# Mutating a minibinder against a Bacteriovorax transcriptional regulator

The starting design was a 94-residue helical minibinder, modelled with its third and fourth helices and their connecting loop against the target. That target was a transcriptional regulatory C-terminal domain protein from Bacteriovorax sp. BSW11_IV, possibly represented by a single domain.

Starting design: SYEGMSLRELLALILEATREEADIAEEQALVSPEEAARFRREAEEAARQGNHDALMEVFNEVYNRLPASDERVQRIFQRVNEIEIRYFAVEAQQ

Target: MNKINEAKARNNSTDEIYLVHEDMKLNKKLQTLAINGSDVSISQTEFKFLCYLIHHKDKLIPRDEIVTNVWGENFYITKNNFNTHVSNLRRKIVESIYTIYAIKGAGIKFSKKEI

Predicted structure:
């Protein structure tokens, strides 16, 4: 009984299942994405990538850090393949006020679109 | 800005960015004149076909030959980021 009540108290269940970032709602259990209330088809890898970017919003993240945290340690990816993943994710989130900027030699940044 | 531009017009801007990269790469002897000519031909064909993914593949191949320290390269890539964002926005409206 105490463990169930403590689990309910500890478990802010909405925060554990959903990651909500302005116009984006990510279901971490089902690995689904909605932007402005509309479902967007996203792969498991793209979901992990987007989650990582959201947690590091506005920060420049080196390519190797992204590869390690999304694909895993010692995973090899070519520069062209990485760029394709960035482009694909950028396409998937096109309806958002956010996008992905790439900076050669430095990494990528998830930020609001500039006007 | 890129308002009112069609998908094909936006691809033409990516093609021009790819040509600028090839010019820089050739100027700096990072590719041979023959390689530079090949990149230009492949980019032109991809743009003619309306093939965004193929054009970006050529763009990225040339881009990967260029030094990050060159400010022209940085400006080209920033410009292509913006063009691609607009391209996908227009694509989604179809």
């Amino acid at each position: 009984m105490n463990k169930i009540n403590e689990a309910k108290a500890r478990n802010n269940s909405t925060d554990e299942i959903y990651l909500v970032h302005e116009d984006m709602k990510l279901n971490k259990k089902l690995q689904t994405l909605a932007i402005n209330g509309s479902d967007v088809s996203i792969s498991q890898t793209e979901f992990k990538f987007l989650c990582y970017l959201i947690h590091h919003k506005d920060k420049l993240i080196p390519r190797d850090e992204i590869v390690t945290n999304v694909w895993g340690e010692n995973f090899y990816i070519t520069k062209n393949n990485f760029n394709t993943h960035v482009s694909n994710l950028r396409r998937k989130i096109v309806e958002s006020i956010y996008t992905i900027y790439a900076i050669k030699g430095a990494g990528i940044k998830f930020s609001k679109k500039e006007i | 800005s890129y308002e009112g531009m069609s998908l094909r017009e936006l691809l033409a801007l990516i093609l021009e960015a790819t040509r600028e990269e090839a010019d820089i790469a050739e100027e700096q002897a990072l590719v041979s004149p023959e390689e530079a000519a090949r990149f230009r031909r492949e980019a032109e064909e991809a743009a003619r076909q309306g093939n965004h993914d193929a054009l970006m593949e050529v763009f990225n191949e040339v881009y990967n030959r260029l030094p990050a320290s060159d400010e022209r390269v940085q400006r080209i890539f920033q410009r292509v980021n913006e063009i691609e964002i607009r391209y996908f926005a227009v694509e989604a409206q179809q």

Binder helix 4 ran along a target helix bearing Ser87, Arg90 and Arg91, and along the strand from Thr99 to Ile103. Binder helix 3 reached the target's Lys79, Asn83 and Arg91, while residues in and around the connecting loop surrounded the target's Lys104.

All structures and outcomes here were computed, so they represent predictions of binding rather than measurements. Each candidate mutated the incumbent, the best design so far, and was compared with it.

## 1. Asparagine 60 to valine

The binder's Asn60, on helix 3, packed against the target's Asn83. With valine, the modelled interface deteriorated. The binder adopted a different pose, with Val60 against the target's Leu60 and Ala106. A branched, nonpolar side chain probably suited the original polar patch less well.

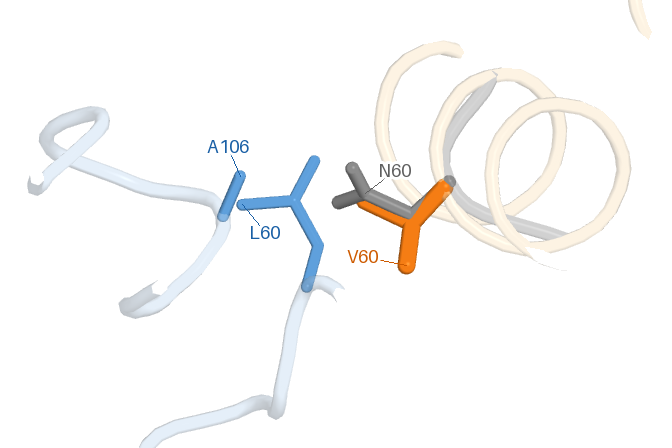
Asparagine 60 to valine near target Leu60 and Ala106, with the old binder laid onto the new pose (old side chain gray, new orange, target residues blue). These views use one predicted model apiece and draw its polar contacts as dashes; the text goes by what most predictions agree on, which may be fewer bonds.

## 2. Asparagine 60 to phenylalanine

An aromatic ring replaced the same amide beside the target's Asn83. The modelled interface deteriorated sharply, and no reliable pose emerged. Like valine, phenylalanine lacks hydrogen-bonding groups, and its bulk may have added crowding.

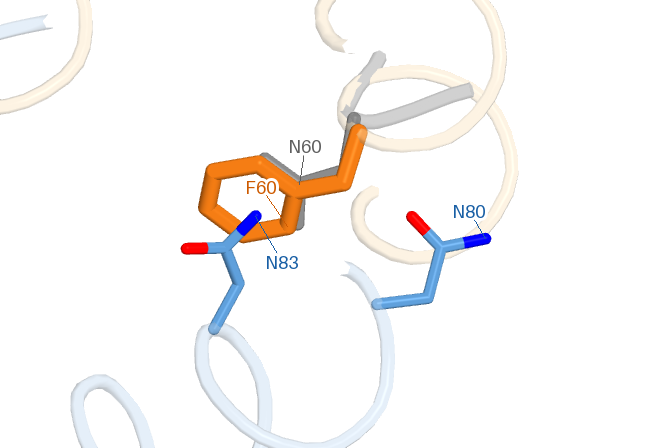
Asparagine 60 to phenylalanine, with target Asn80 and Asn83.

## 3. Phenylalanine 88 to isoleucine

On binder helix 4, Phe88 rested against the target's Arg90, Arg91 and Val94. Isoleucine caused a large deterioration in the modelled interface, leaving the binder's placement uncertain. A flat ring can cover the greasy stems of arginines, which a shorter, branched chain presumably did poorly.

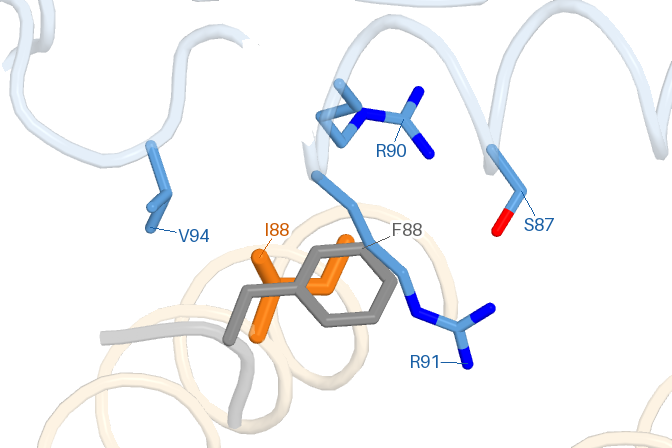
Phenylalanine 88 to isoleucine, with target Ser87, Arg90, Arg91 and Val94.

## 4. Asparagine 81 to glutamine

Asn81, on binder helix 4, hydrogen-bonded to the target's Arg90 and Ala102 backbone, and packed on its Tyr101. The modelled interface improved, and this candidate became the incumbent. Gln81 kept those contacts and also packed against Ala102. The extra methylene probably let the same amide settle more snugly along the strand.

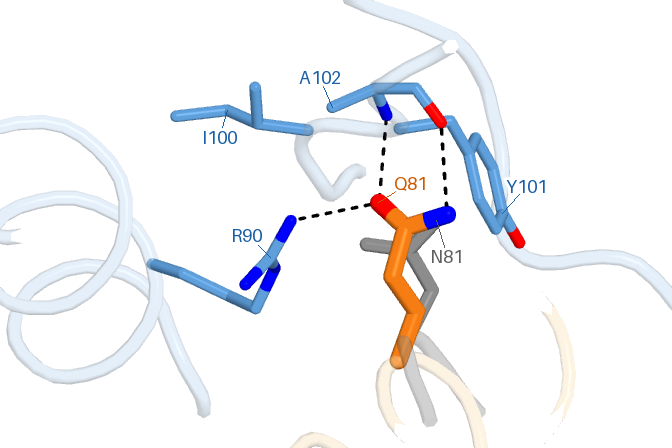
Asparagine 81 to glutamine, with target Arg90, Ile100, Tyr101 and Ala102.

## 5. Glutamine 81 to methionine and phenylalanine 88 to isoleucine

The binder's Gln81 linked the target's Arg90 to its strand, while Phe88 covered target Arg90, Arg91 and Val94. Changing both made the modelled interface deteriorate greatly, with no dependable pose. Methionine cannot reproduce the amide's hydrogen bonds, but Ile88 had already been very damaging alone, so methionine's share was unknown.

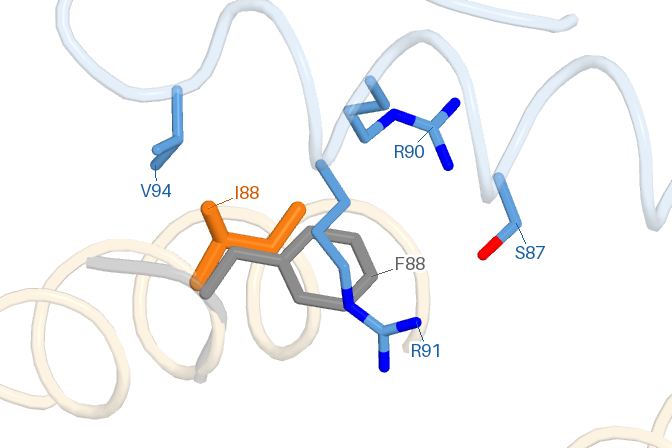
Phenylalanine 88 to isoleucine, laid onto the earlier pose, with target Ser87, Arg90, Arg91 and Val94.

## 6. Glutamate 84 to aspartate

Glu84, on binder helix 4, formed a salt bridge with the target's Arg90 and a hydrogen bond with its Ser87. The modelled interface deteriorated severely, and the binder could not be placed with confidence. Aspartate kept the charge but, one carbon shorter, probably could not reach both partners.

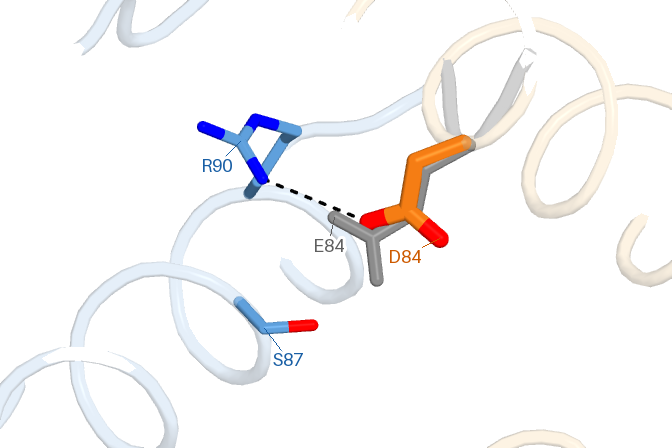
Glutamate 84 to aspartate, with target Ser87 and Arg90.

## 7. Glutamine 74 to proline

Early in binder helix 4, Gln74 hydrogen-bonded to the backbone of the target's Lys104. A steep deterioration of the modelled interface followed the mutation. Pro74 made no consistent contact with the target. Proline removed the side-chain amide and may also have distorted the helix.

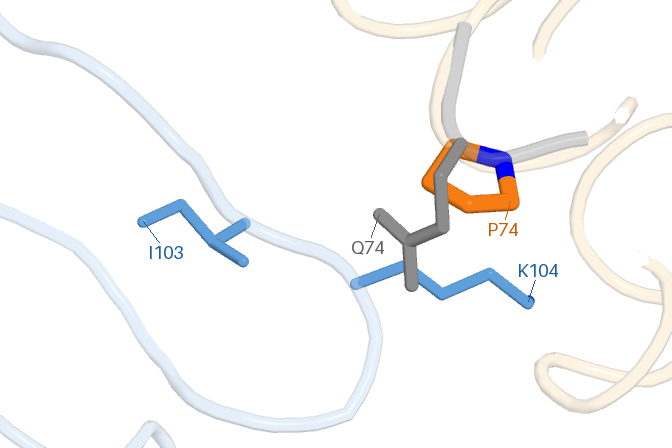
Glutamine 74 to proline, with target Ile103 and Lys104.

## 8. Tyrosine 63 to lysine and phenylalanine 88 to tyrosine

Tyr63, on binder helix 3, packed against the target's Lys104 and hydrogen-bonded to it through its own backbone. Phe88 lay on target Arg90, Arg91 and Val94. The modelled interface deteriorated heavily, and no trustworthy pose remained. Lys63 might have repelled Lys104, and Tyr88 put a hydroxyl into a packing site, but this candidate could not separate the two effects.

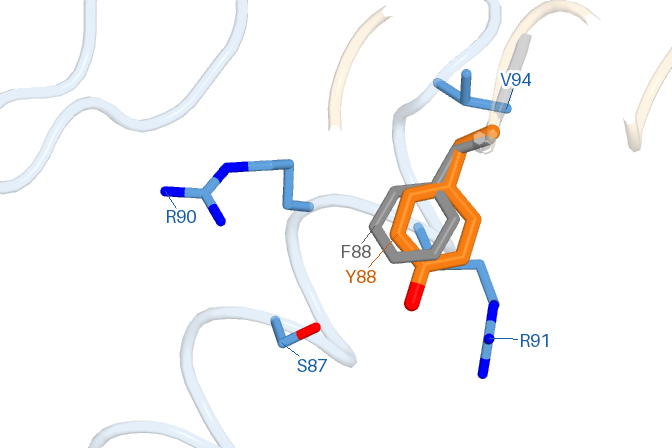
Phenylalanine 88 to tyrosine, laid onto the earlier pose, with target Ser87, Arg90, Arg91 and Val94.

## 9. Alanine 89 to glutamate

Ala89, on binder helix 4, only grazed the target's Val94. Glutamate improved the modelled interface and was carried forward. Glu89 packed on Val94 and formed a salt bridge with the target's Lys113. These gains apparently outweighed the loss of a hydrogen bond between binder His52 and target Arg91.

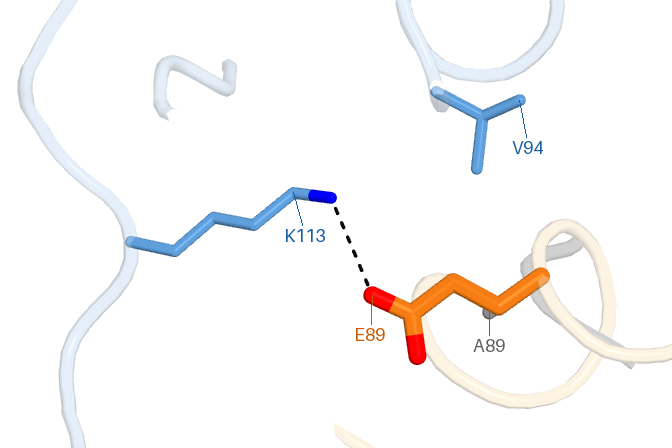
Alanine 89 to glutamate, with target Val94 and Lys113.

## 10. Phenylalanine 88 to methionine

A flexible chain replaced the binder ring that lay on the target's Arg90, Arg91 and Val94. The modelled interface deteriorated markedly. Met88 touched the same residues, and binder Glu82 gained a hydrogen bond to target Tyr101. However, the binder lost Asp53's salt bridge to Arg91, Asn60's packing on Asn83 and Glu84's hydrogen bond to Ser87. The rigid ring may have helped hold those contacts in register.

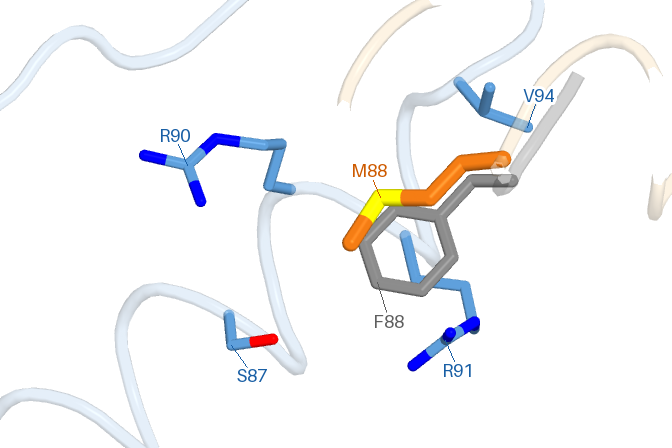
Phenylalanine 88 to methionine, with target Ser87, Arg90, Arg91 and Val94.

## 11. Glutamine 81 to arginine and glutamate 91 to methionine

The binder's Gln81 hydrogen-bonded to target Arg90 and the Ala102 backbone, and its Glu91, late in helix 4, paired with target Arg91. Together, the mutations made the modelled interface deteriorate drastically, without a convincing pose. Either a positive charge near Arg90 or the removal of a salt bridge could have been responsible.

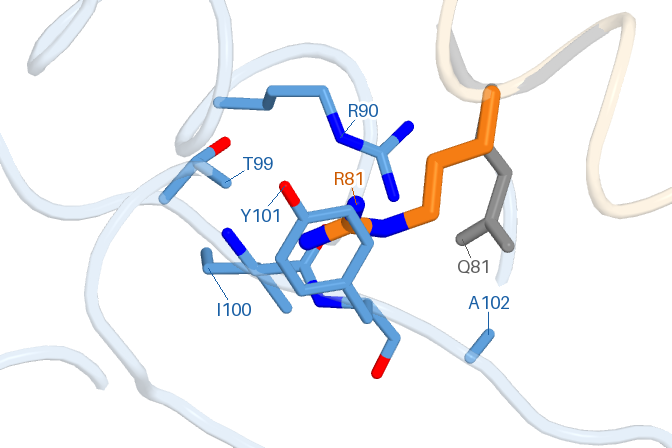
Glutamine 81 to arginine, laid onto the earlier pose, with target Arg90, Thr99, Ile100, Tyr101 and Ala102.

## 12. Glutamate 57 to glutamine and phenylalanine 77 to tyrosine

Glu57, on binder helix 3, brushed the target's Asn80, and Phe77, on helix 4, packed on its Ala102. The modelled interface improved, so both mutations entered the incumbent. Gln57 and Tyr77 touched the same partners as before. The contacts did not explain the gain, and neither mutation could be credited alone.

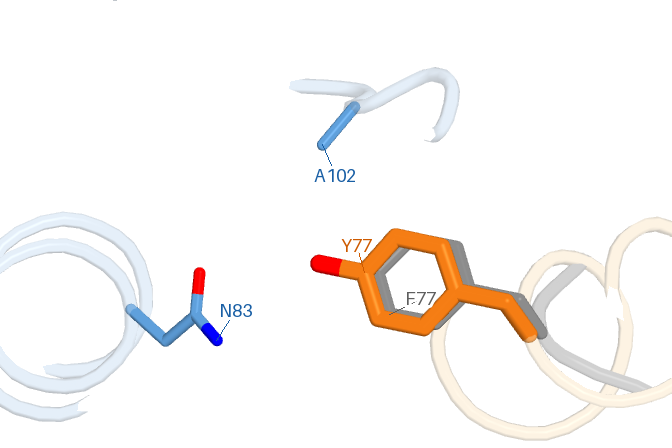
Phenylalanine 77 to tyrosine, with target Asn83 and Ala102.

## 13. Alanine 68 to serine and isoleucine 85 to leucine

Ala68, in the binder's loop, packed on target Lys104, while Ile85, on helix 4, sat against target Arg90, Thr99 and Tyr101. This time the modelled interface deteriorated. Ser68 still touched Lys104, but Leu85 left Arg90 and Tyr101, packing on Thr99 and Lys113. That shift may have cost more than was gained by ending a like-charge approach between binder Glu82 and target Glu114, although serine could also have contributed.

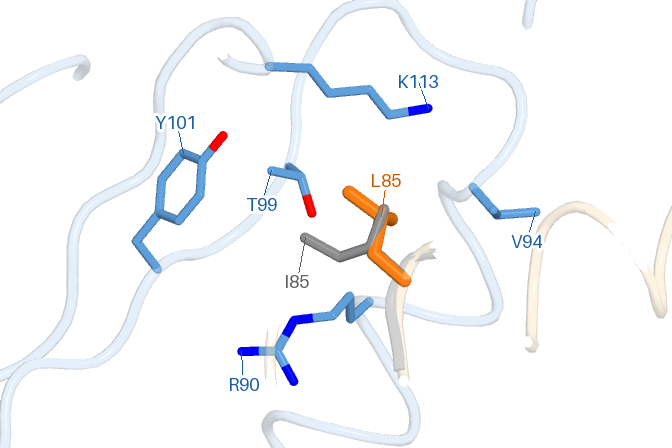
Isoleucine 85 to leucine, with target Arg90, Val94, Thr99, Tyr101 and Lys113.

## 14. Leucine 15 to valine

Leu15, on binder helix 1, had no persistent contact with the target. The modelled interface was essentially unchanged, and the incumbent stayed. Val15 was likewise out of contact, which probably explained why the smaller side chain mattered little.

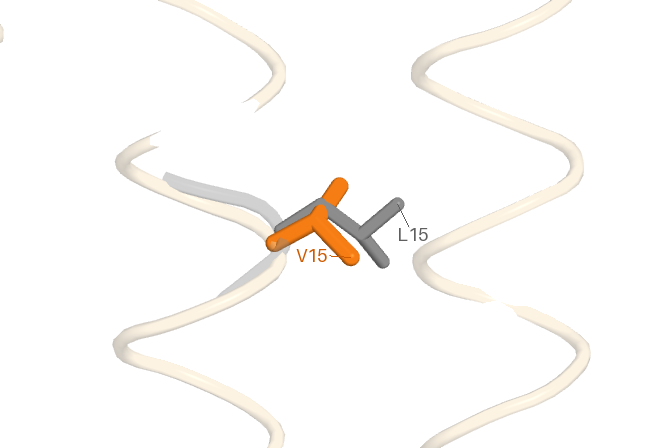
Leucine 15 to valine, with no target residue close enough to draw.

## 15. Phenylalanine 88 to tyrosine

This single mutation added a hydroxyl to the binder ring lying on target Arg90, Arg91 and Val94. The deterioration in the modelled interface was large. Tyr88 kept all three contacts and added a hydrogen bond to target Ser87, so the contacts alone did not account for it. Accommodating the hydroxyl may have strained a close fit.

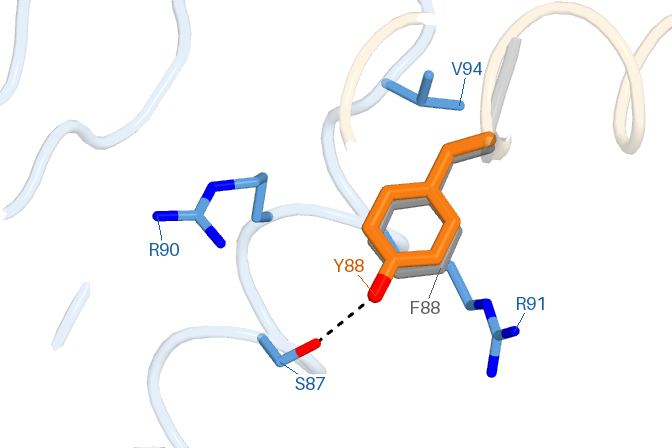
Phenylalanine 88 to tyrosine, with target Ser87, Arg90, Arg91 and Val94.

## 16. Phenylalanine 88 to glutamate

An acid replaced the binder's ring against target Arg90, Arg91 and Val94. The modelled interface deteriorated badly, and the pose became uncertain. Despite the neighbouring arginines, a complementary charge apparently could not substitute for broad nonpolar packing.

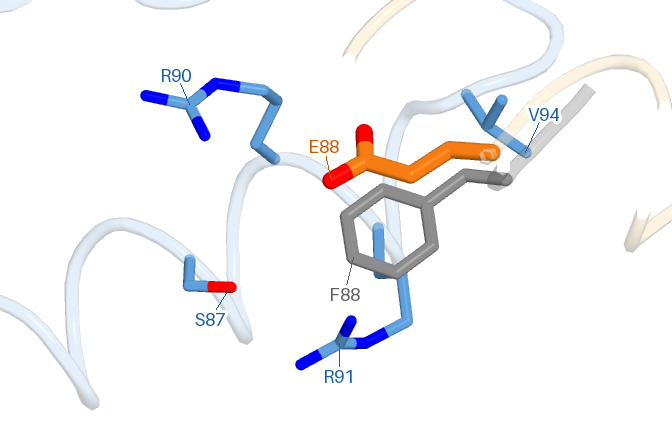
Phenylalanine 88 to glutamate, with target Ser87, Arg90, Arg91 and Val94.

## 17. Glutamate 84 to arginine

The binder's Glu84 engaged target Ser87 and Arg90. Reversing its charge made the modelled interface deteriorate sharply, with no credible pose. Arginine probably repelled Arg90. Together with the aspartate result, this suggested that both charge and reach mattered.

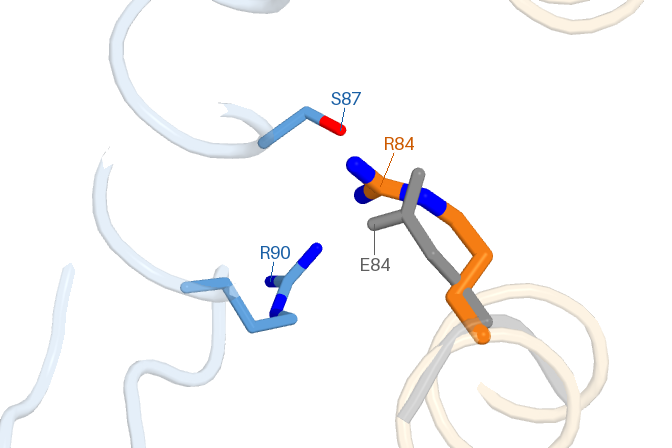
Glutamate 84 to arginine, laid onto the earlier pose, with target Ser87 and Arg90.

## The final design

Candidate 12 was the best overall, carrying glutamate 57 to glutamine, phenylalanine 77 to tyrosine, asparagine 81 to glutamine and alanine 89 to glutamate. Its interface was predicted confidently and was greatly improved over the start.

Final design: SYEGMSLRELLALILEATREEADIAEEQALVSPEEAARFRREAEEAARQGNHDALMQVFNEVYNRLPASDERVQRIYQRVQEIEIRYFEVEAQQ

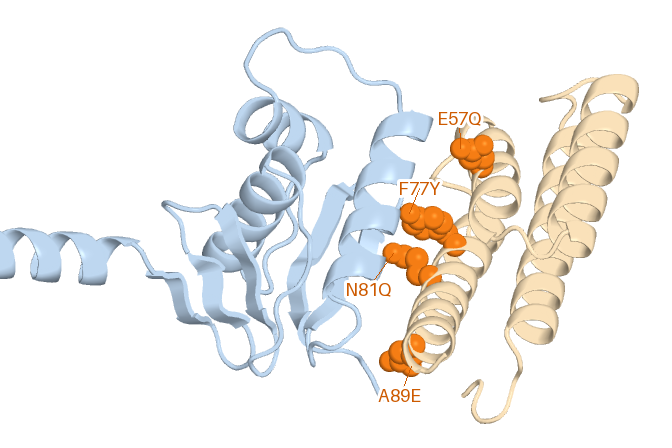
The final complex, with the target pale blue, the binder pale orange and side chains that differ from the start as orange spheres.

## What the target wanted

The predictions favored a binder whose helix 4 fitted closely around the target's Arg90. They preferred phenylalanine at binder position 88, full-length glutamate at 84, glutamine's amide at 81 and, less certainly, isoleucine at 85. Glutamate at 89 reached target Lys113, while binder Asp53 and Glu91 paired with target Arg91. Elsewhere, the favored design kept a small polar amide at 60, an aromatic ring at 77, and Tyr63 and Gln74 beside target Lys104.

The predictions argued against isoleucine, methionine, tyrosine or glutamate at binder position 88, a shortened or reversed charge at 84, nonpolar replacements at 60 and proline at 74. The contacts of the favored mutations extended or preserved the existing fit.